Designing a minibinder against SarZ

The target is the HTH-type transcriptional regulator SarZ from Streptococcus.

Target sequence: MTAEHPKLTNQLCFAIYNANRLFNQFYKQKLAPFDLTYTQYIVLLALWETDELPLHELGKKLDLASNTLTPLLKRLEEKGYLTRIRPKEDQRQLIVALTETGKALQADVEQELHSCLGDFTPASTDKIHQMISDNQELIDELKKLL

Starting binder sequence: SNSPAENSEIGWKLFMAGDKKALIRHYQKVFKRELEEEIASGAEEEEIAYMKKFDKDFIEMIRFLMQ

All structures and binding changes described here are computed predictions, not laboratory observations.

1. Is Phe15His with Glu46Gln predicted to enhance affinity, reduce it or leave it alone? To reduce it. In the starting design, binder Phe15 rests against target Pro6, Gln11 and Phe14, while binder Glu46 hydrogen-bonds to target Thr37, Thr39 and Gln40. The variant cannot be placed reliably on the target. Either the more polar ring or the lost charge could be responsible, and the starting design remains the current lead.

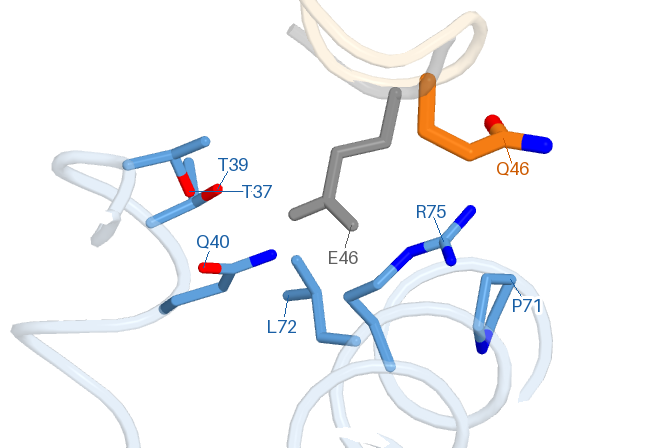
Glu46Gln laid onto the earlier pose near target Thr37, Thr39 and Gln40, with the old side chain gray, the new one orange and target residues blue. Each close-up shows one of several predicted models, with close polar atoms joined by dashes; only those that persist from model to model count as bonds in the text.

2. Does the Phe15Trp variant retain less predicted affinity than the current lead? Yes, it retains less, and is set aside. No dependable bound structure emerges. Tryptophan keeps the aromatic character but adds bulk, which suggests that the space between target Pro6, Gln11 and Phe14 does not suit a larger ring system.

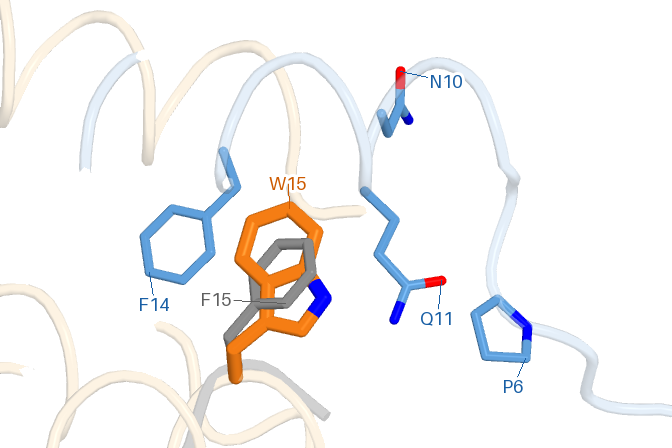
Phe15Trp beside target Pro6, Asn10, Gln11 and Phe14.

3. What's the verdict on Phe31Tyr with Glu34Lys? Unfavourable, with weaker binding expected. In the current lead, binder Phe31 lies against target Arg21, while binder Glu34 forms a salt bridge with that arginine and a hydrogen bond to target Gln25. The variant's placement is uncertain. Repulsion between lysine and arginine is a plausible cause, though the added hydroxyl may also matter.

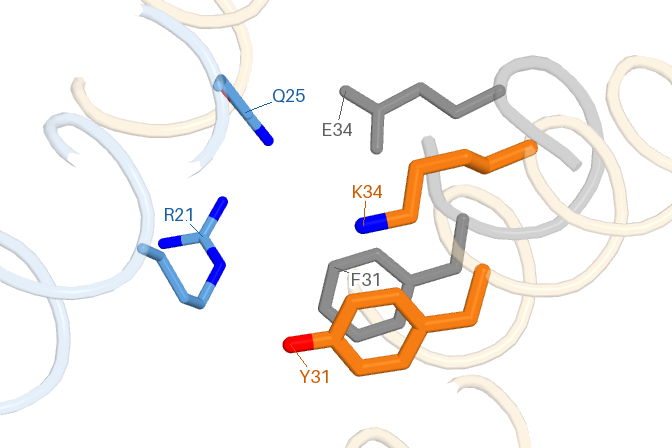
Phe31Tyr and Glu34Lys with target Arg21 and Gln25.

4. Could you tell me whether Met16Leu with Leu65Met improves affinity? No, predicted affinity drops. Binder Met16 originally touches target Gln11, and binder Leu65 nestles against target Asn10, Cys13 and Phe14, with a backbone hydrogen bond to Asn10. Both edits preserve hydrophobicity, so shape may be the issue, but without a trustworthy pose neither can be singled out.

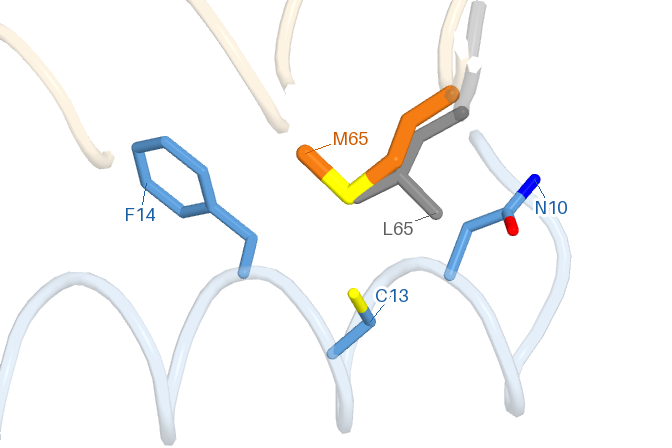
Leu65Met beside target Asn10, Cys13 and Phe14.

5. How should the variant with Trp12Met and Tyr27Trp rank against the current lead? Below it in predicted binding. Binder Trp12 covers target Phe14 and Ala15, whereas binder Tyr27 only grazes target Phe14 and Asn18. The edited binder finds no convincing position. Losing a broad ring on the first helix or crowding the second could each disturb the fit.

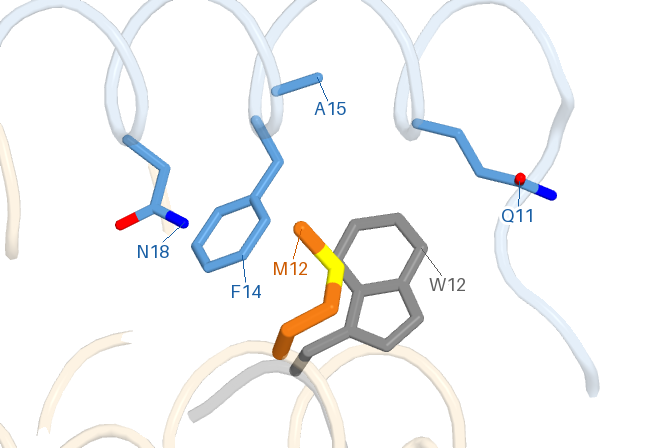
Trp12Met with target Gln11, Phe14, Ala15 and Asn18.

6. Is Glu46Leu affinity-enhancing, affinity-reducing or affinity-neutral? About neutral in the prediction, so it is not kept. Leucine gives up the hydrogen bonds to target Thr37, Thr39 and Gln40 and leans on target Leu64 and Thr68 instead. Binder Glu47 takes over bonding to the threonines, leaving its salt bridge with target Lys28. Such rearrangements may offset the loss, so an acid at binder position 46 appears dispensable.

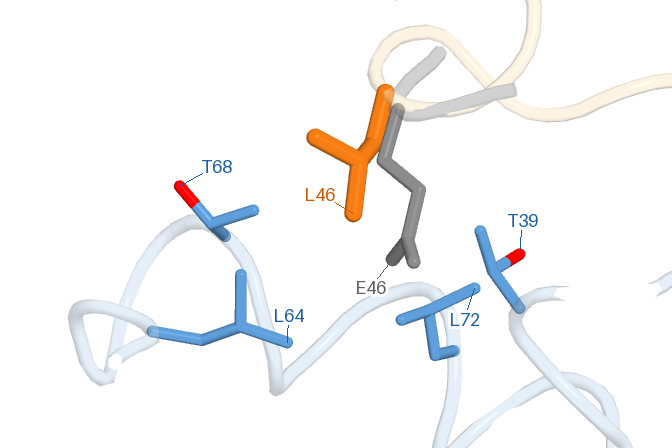
Glu46Leu near target Thr39, Leu64, Thr68 and Leu72, with the old binder laid onto the new pose.

7. Does the variant with Leu23Phe and Glu46Gln hold less affinity than the current lead? Yes, it is predicted to hold less. Before editing, binder Leu23 meets target Phe14 and binder Glu46 bonds to target Thr37, Thr39 and Gln40; afterwards the complex is too uncertain to read. Both variants containing Glu46Gln fare poorly, which casts suspicion on it, but each also changes a neighbour of target Phe14.

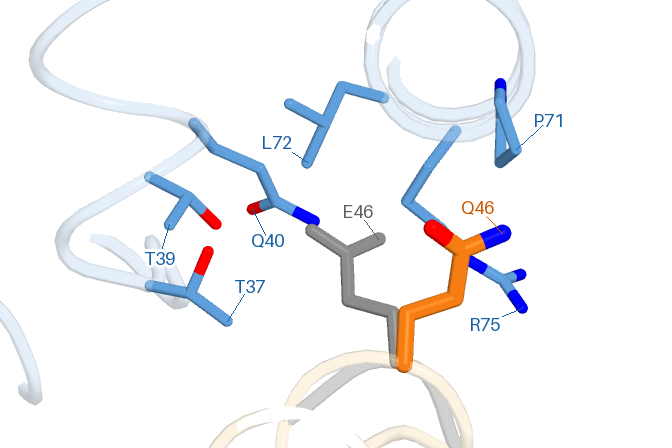
Glu46Gln laid onto the earlier pose beside target Thr37, Thr39, Gln40 and Leu72.

8. What's the verdict on Ser8Tyr? Neutral, with modelled binding about unchanged. Serine hydrogen-bonds to target Asn18 and touches target Leu22, while tyrosine simply lies against both. Binder Tyr27 picks up a hydrogen bond to target Asn18, but binder Glu46 loses those to target Thr37 and Thr39. Gains and losses seem to cancel, and serine stays.

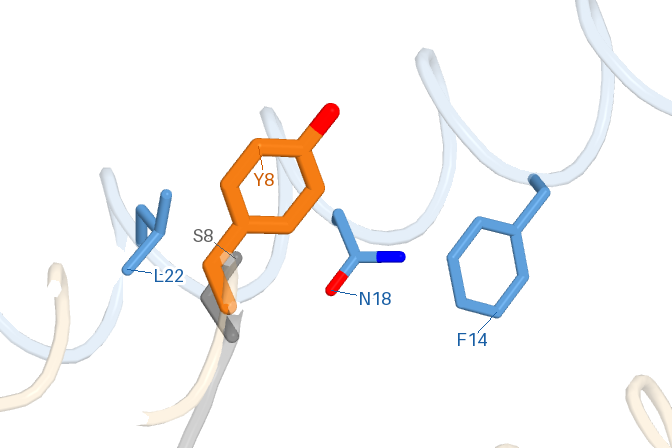
Ser8Tyr beside target Phe14, Asn18 and Leu22.

9. Would you say Glu46Asp improves affinity? Yes, predicted affinity improves, and this variant becomes the current lead. Aspartate, on the binder's third helix, keeps the hydrogen bonds to target Thr37, Thr39 and Gln40 and now fits against target Thr37 and Leu72. Binder Glu44 also gains contact with target Thr37, and binder Tyr50 with target Tyr38. The shorter acid probably lets this region sit more snugly while satisfying the same polar partners.

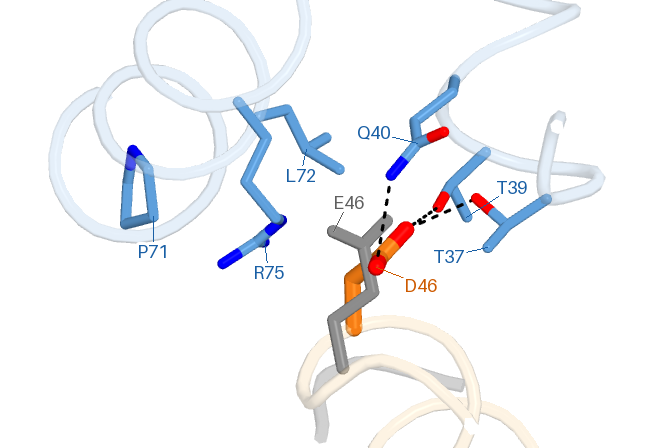
Glu46Asp with target Thr37, Thr39, Gln40 and Leu72.

10. Where should the variant with Ser8Asn, Met16Leu and Phe54Glu rank? Below the current lead in computed binding. Binder position 8 stays marginal, and position 16 keeps its contacts with target His5 and Gln11. The clearest change is at binder position 54, where a ring lying against target Arg21 gives way to an acid that merely brushes target Asn20 and Asn24. Lost packing is the likeliest explanation, although that edit is not tested alone.

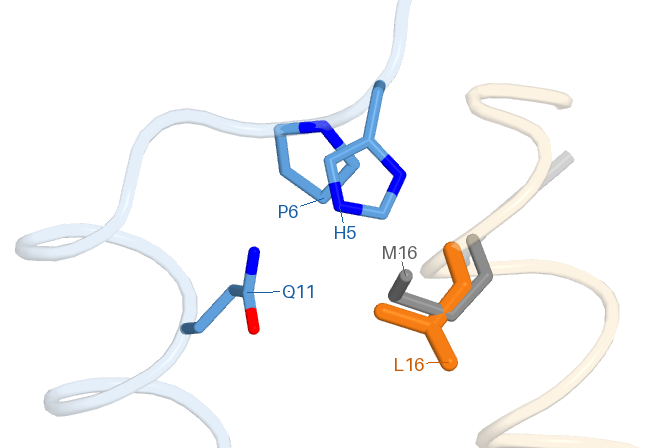
Met16Leu beside target His5, Pro6 and Gln11.

11. Do Asn7Ala, Ser8Asp and Glu60Asp together enhance affinity, reduce it or leave it alone? They leave predicted affinity about the same, and the variant is not adopted. Binder Asp8 gains a salt bridge with target Arg21, but binder Glu34 loses its hydrogen bond to target Gln25. Binder Ala7 hardly reaches the target, and position 60 makes no lasting contact. A new salt bridge need not bring a net gain.

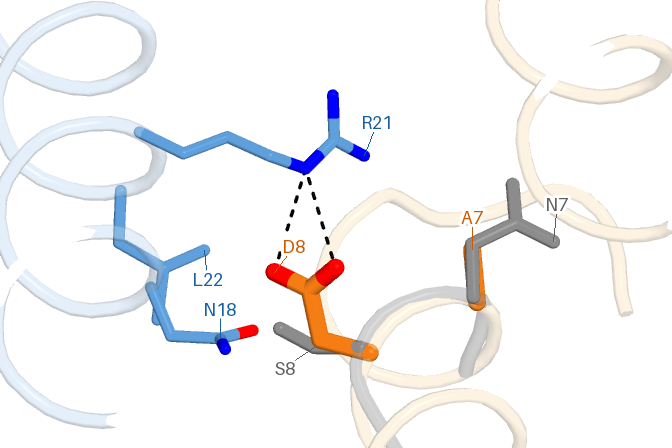
Ser8Asp and Asn7Ala near target Asn18, Arg21 and Leu22.

12. Does the variant with Ser8Asp, Ile24Leu and Gln28Arg retain less affinity than the current lead? No, it is predicted to hold more, and all three edits carry forward. Binder Asp8 again pairs with target Arg21, while binder positions 24 and 28 have no stable target contact before or after. Since the same bridge appears in variant 11 without a gain, the accompanying edits seem to matter, perhaps through helix stability. The contacts do not explain the difference.

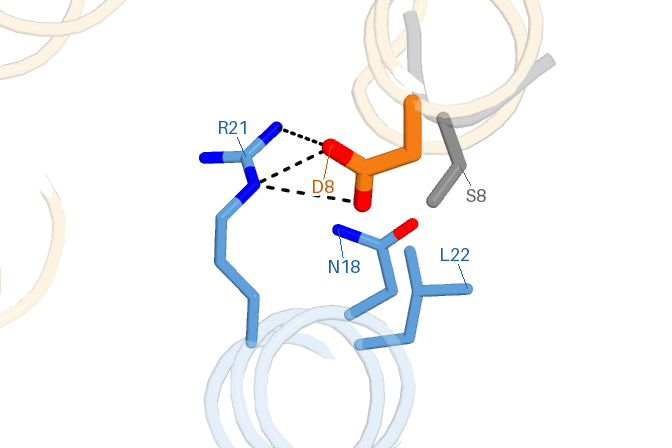
Ser8Asp with target Asn18, Arg21 and Leu22.

13. What's the verdict on Gly11Tyr with Tyr50Phe? Strongly unfavourable, with far weaker binding predicted. Binder Gly11 sits just within reach of target Phe14, so a large ring there may collide with it. Binder Tyr50 touches target Tyr38 and hydrogen-bonds to target Asn24, and phenylalanine lacks the hydroxyl for such a bond. With no reliable structure for the variant, both explanations remain tentative.

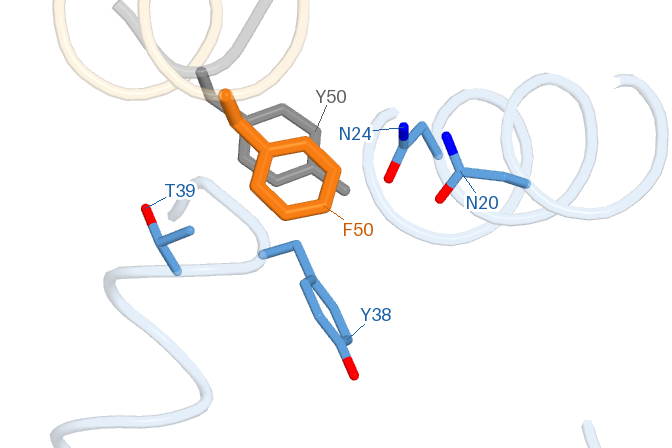
Tyr50Phe beside target Asn20, Asn24, Tyr38 and Thr39.

14. Could you tell me whether Phe15Leu, Tyr50Met and Glu60His together improve affinity? No, computed affinity drops. Binder Leu15 loses the ring's contact with target Asn10, and binder Met50 keeps target Tyr38 but lets go of target Asn24. Binder His60 makes no steady contact, while binder Leu65 slips off target Phe14. The smaller replacements probably fill their sites less well, though their effects cannot be separated.

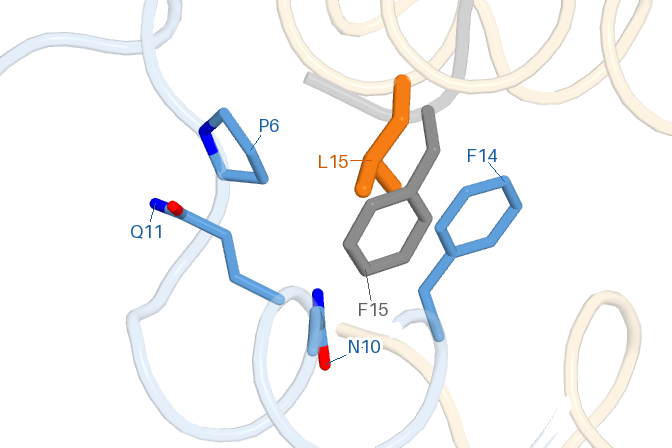
Phe15Leu with target Pro6, Asn10, Gln11 and Phe14.

15. How should the variant with Asn7Ala and Glu38Asp rank against the current lead? Above it in predicted binding, so both edits are kept. Binder Asp38 holds the salt bridge with target Lys28 while giving up packing against it, and binder position 7 still only skims target Arg21. Binder Met16 regains a backbone hydrogen bond to target His5 that was lost in variant 12. A less flexible acid or alanine's preference for helices could help, but the contacts do not settle which.

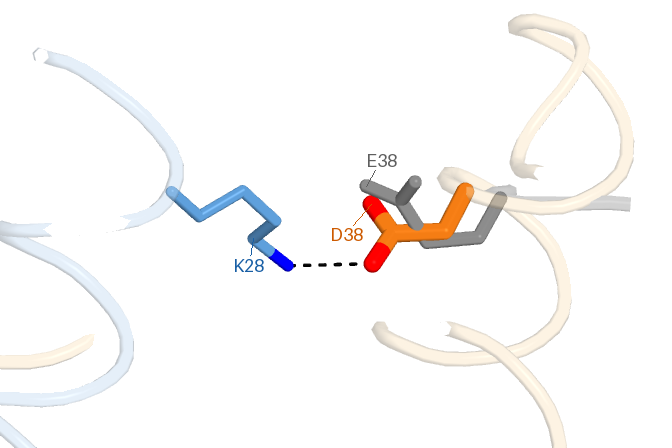
Glu38Asp beside target Lys28.

16. Is the combination of Pro4Gln, Glu34Lys and Phe54Ile affinity-enhancing, affinity-reducing or affinity-neutral? Sharply affinity-reducing, by prediction. Binder position 4 still touches target Gln25, but binder Lys34 replaces a salt bridge with a positive charge beside target Arg21. Binder Ile54 keeps contact with that arginine while losing target Asn20, and binder Leu65 leaves target Phe14. Charge repulsion would fit both this result and variant 3, though neither isolates it.

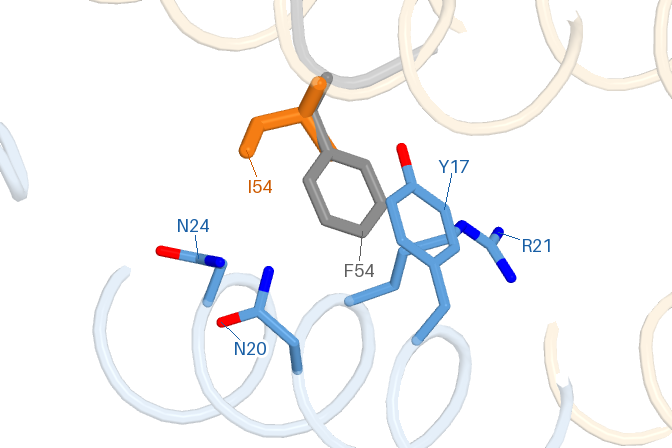
Phe54Ile with target Tyr17, Asn20, Arg21 and Asn24.

17. Does the variant with Tyr27Glu and Glu34Asp retain less affinity than the current lead? Yes, far less in the prediction. Binder position 27 trades a hydrogen bond to target Asn18 for a salt bridge with target Arg21. Meanwhile the shortened binder Asp34 loses its own bridge, and binder Phe31 no longer rests on the arginine. Supplying the charge from another position apparently cannot replace the original arrangement of acid and rings.

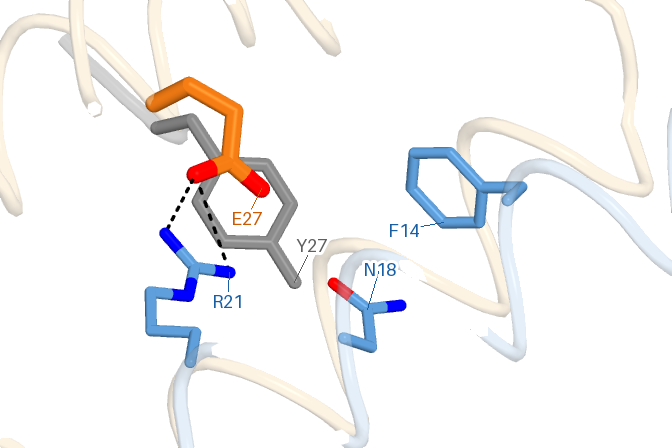
Tyr27Glu beside target Phe14, Asn18 and Arg21.

18. What's the verdict on Gly18Arg with Glu47Gly? Favourable: modelled binding improves, and this variant becomes the current lead. In a binder loop where glycine scarcely meets the target, Arg18 lies along target His5 and Pro6. Binder Gly47 gives up a salt bridge with target Lys28, but binder Asp38 settles against that lysine and binder Met51 against target Asn24. The added packing may outweigh the lost bridge, with either edit possibly contributing.

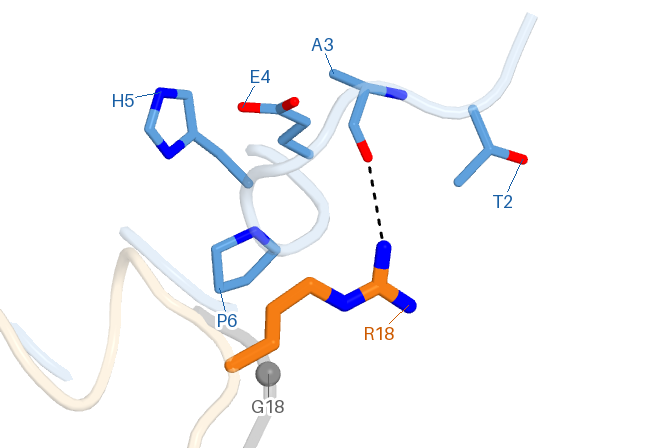
Gly18Arg near target Ala3, Glu4, His5 and Pro6.

19. Would you say Phe15Tyr with Tyr50His improves affinity? No, predicted affinity drops steeply. Binder Tyr15 gains a hydrogen bond to the backbone of target Asn10 but loses contact with target Gln11, and binder Leu65 loses its backbone hydrogen bond to the same asparagine. Binder His50 still bonds to target Asn24 but no longer packs against it. Both rings may fit less well, although these modest shifts only partly explain so large a drop.

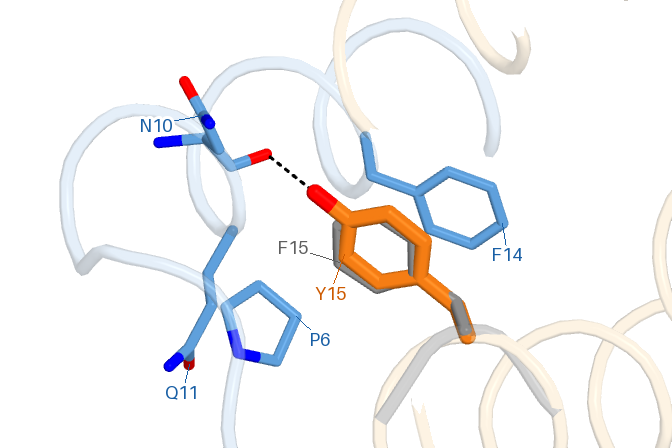
Phe15Tyr with target Pro6, Asn10, Gln11 and Phe14.

The best design overall is variant 18, which has a confidently modelled interface and is predicted to bind far better than the start. It carries Asn7Ala, Ser8Asp, Gly18Arg, Ile24Leu, Gln28Arg, Glu38Asp, Glu46Asp and Glu47Gly.

Final binder sequence: SNSPAEADEIGWKLFMARDKKALLRHYRKVFKRELEEDIASGAEEDGIAYMKKFDKDFIEMIRFLMQ

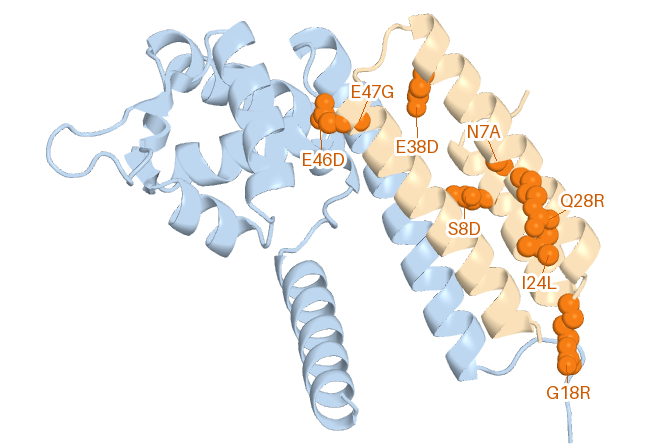
The whole final complex, with the target pale blue, the binder pale orange and side chains that differ from the start as orange spheres.

The predictions favour a binder that surrounds target Phe14 and its neighbours with closely fitted hydrophobic side chains, here Trp12, Phe15, Leu23, Phe58, Met61 and Leu65. Binder Met16 and Arg18 extend the packing toward target His5 and Pro6. Around target Arg21, the favoured arrangement combines acids, binder Asp8 and Glu34, with rings at binder positions 27, 31, 54 and 58.

At the polar end of the site, the predictions favour binder Asp38 facing target Lys28, binder Glu44 facing target Arg75 and Lys79, and binder Tyr50 against target Asn24 and Tyr38. Binder Asp46, bonded to target Thr37, Thr39 and Gln40, is the only improvement traced to a single edit.

The predictions argue against enlarging binder Phe15. Less directly, since the evidence comes from combined edits, they also discourage other replacements there, a positive or shorter side chain at binder position 34, bulk at position 11, and swapping out Tyr27, Tyr50 or Phe54.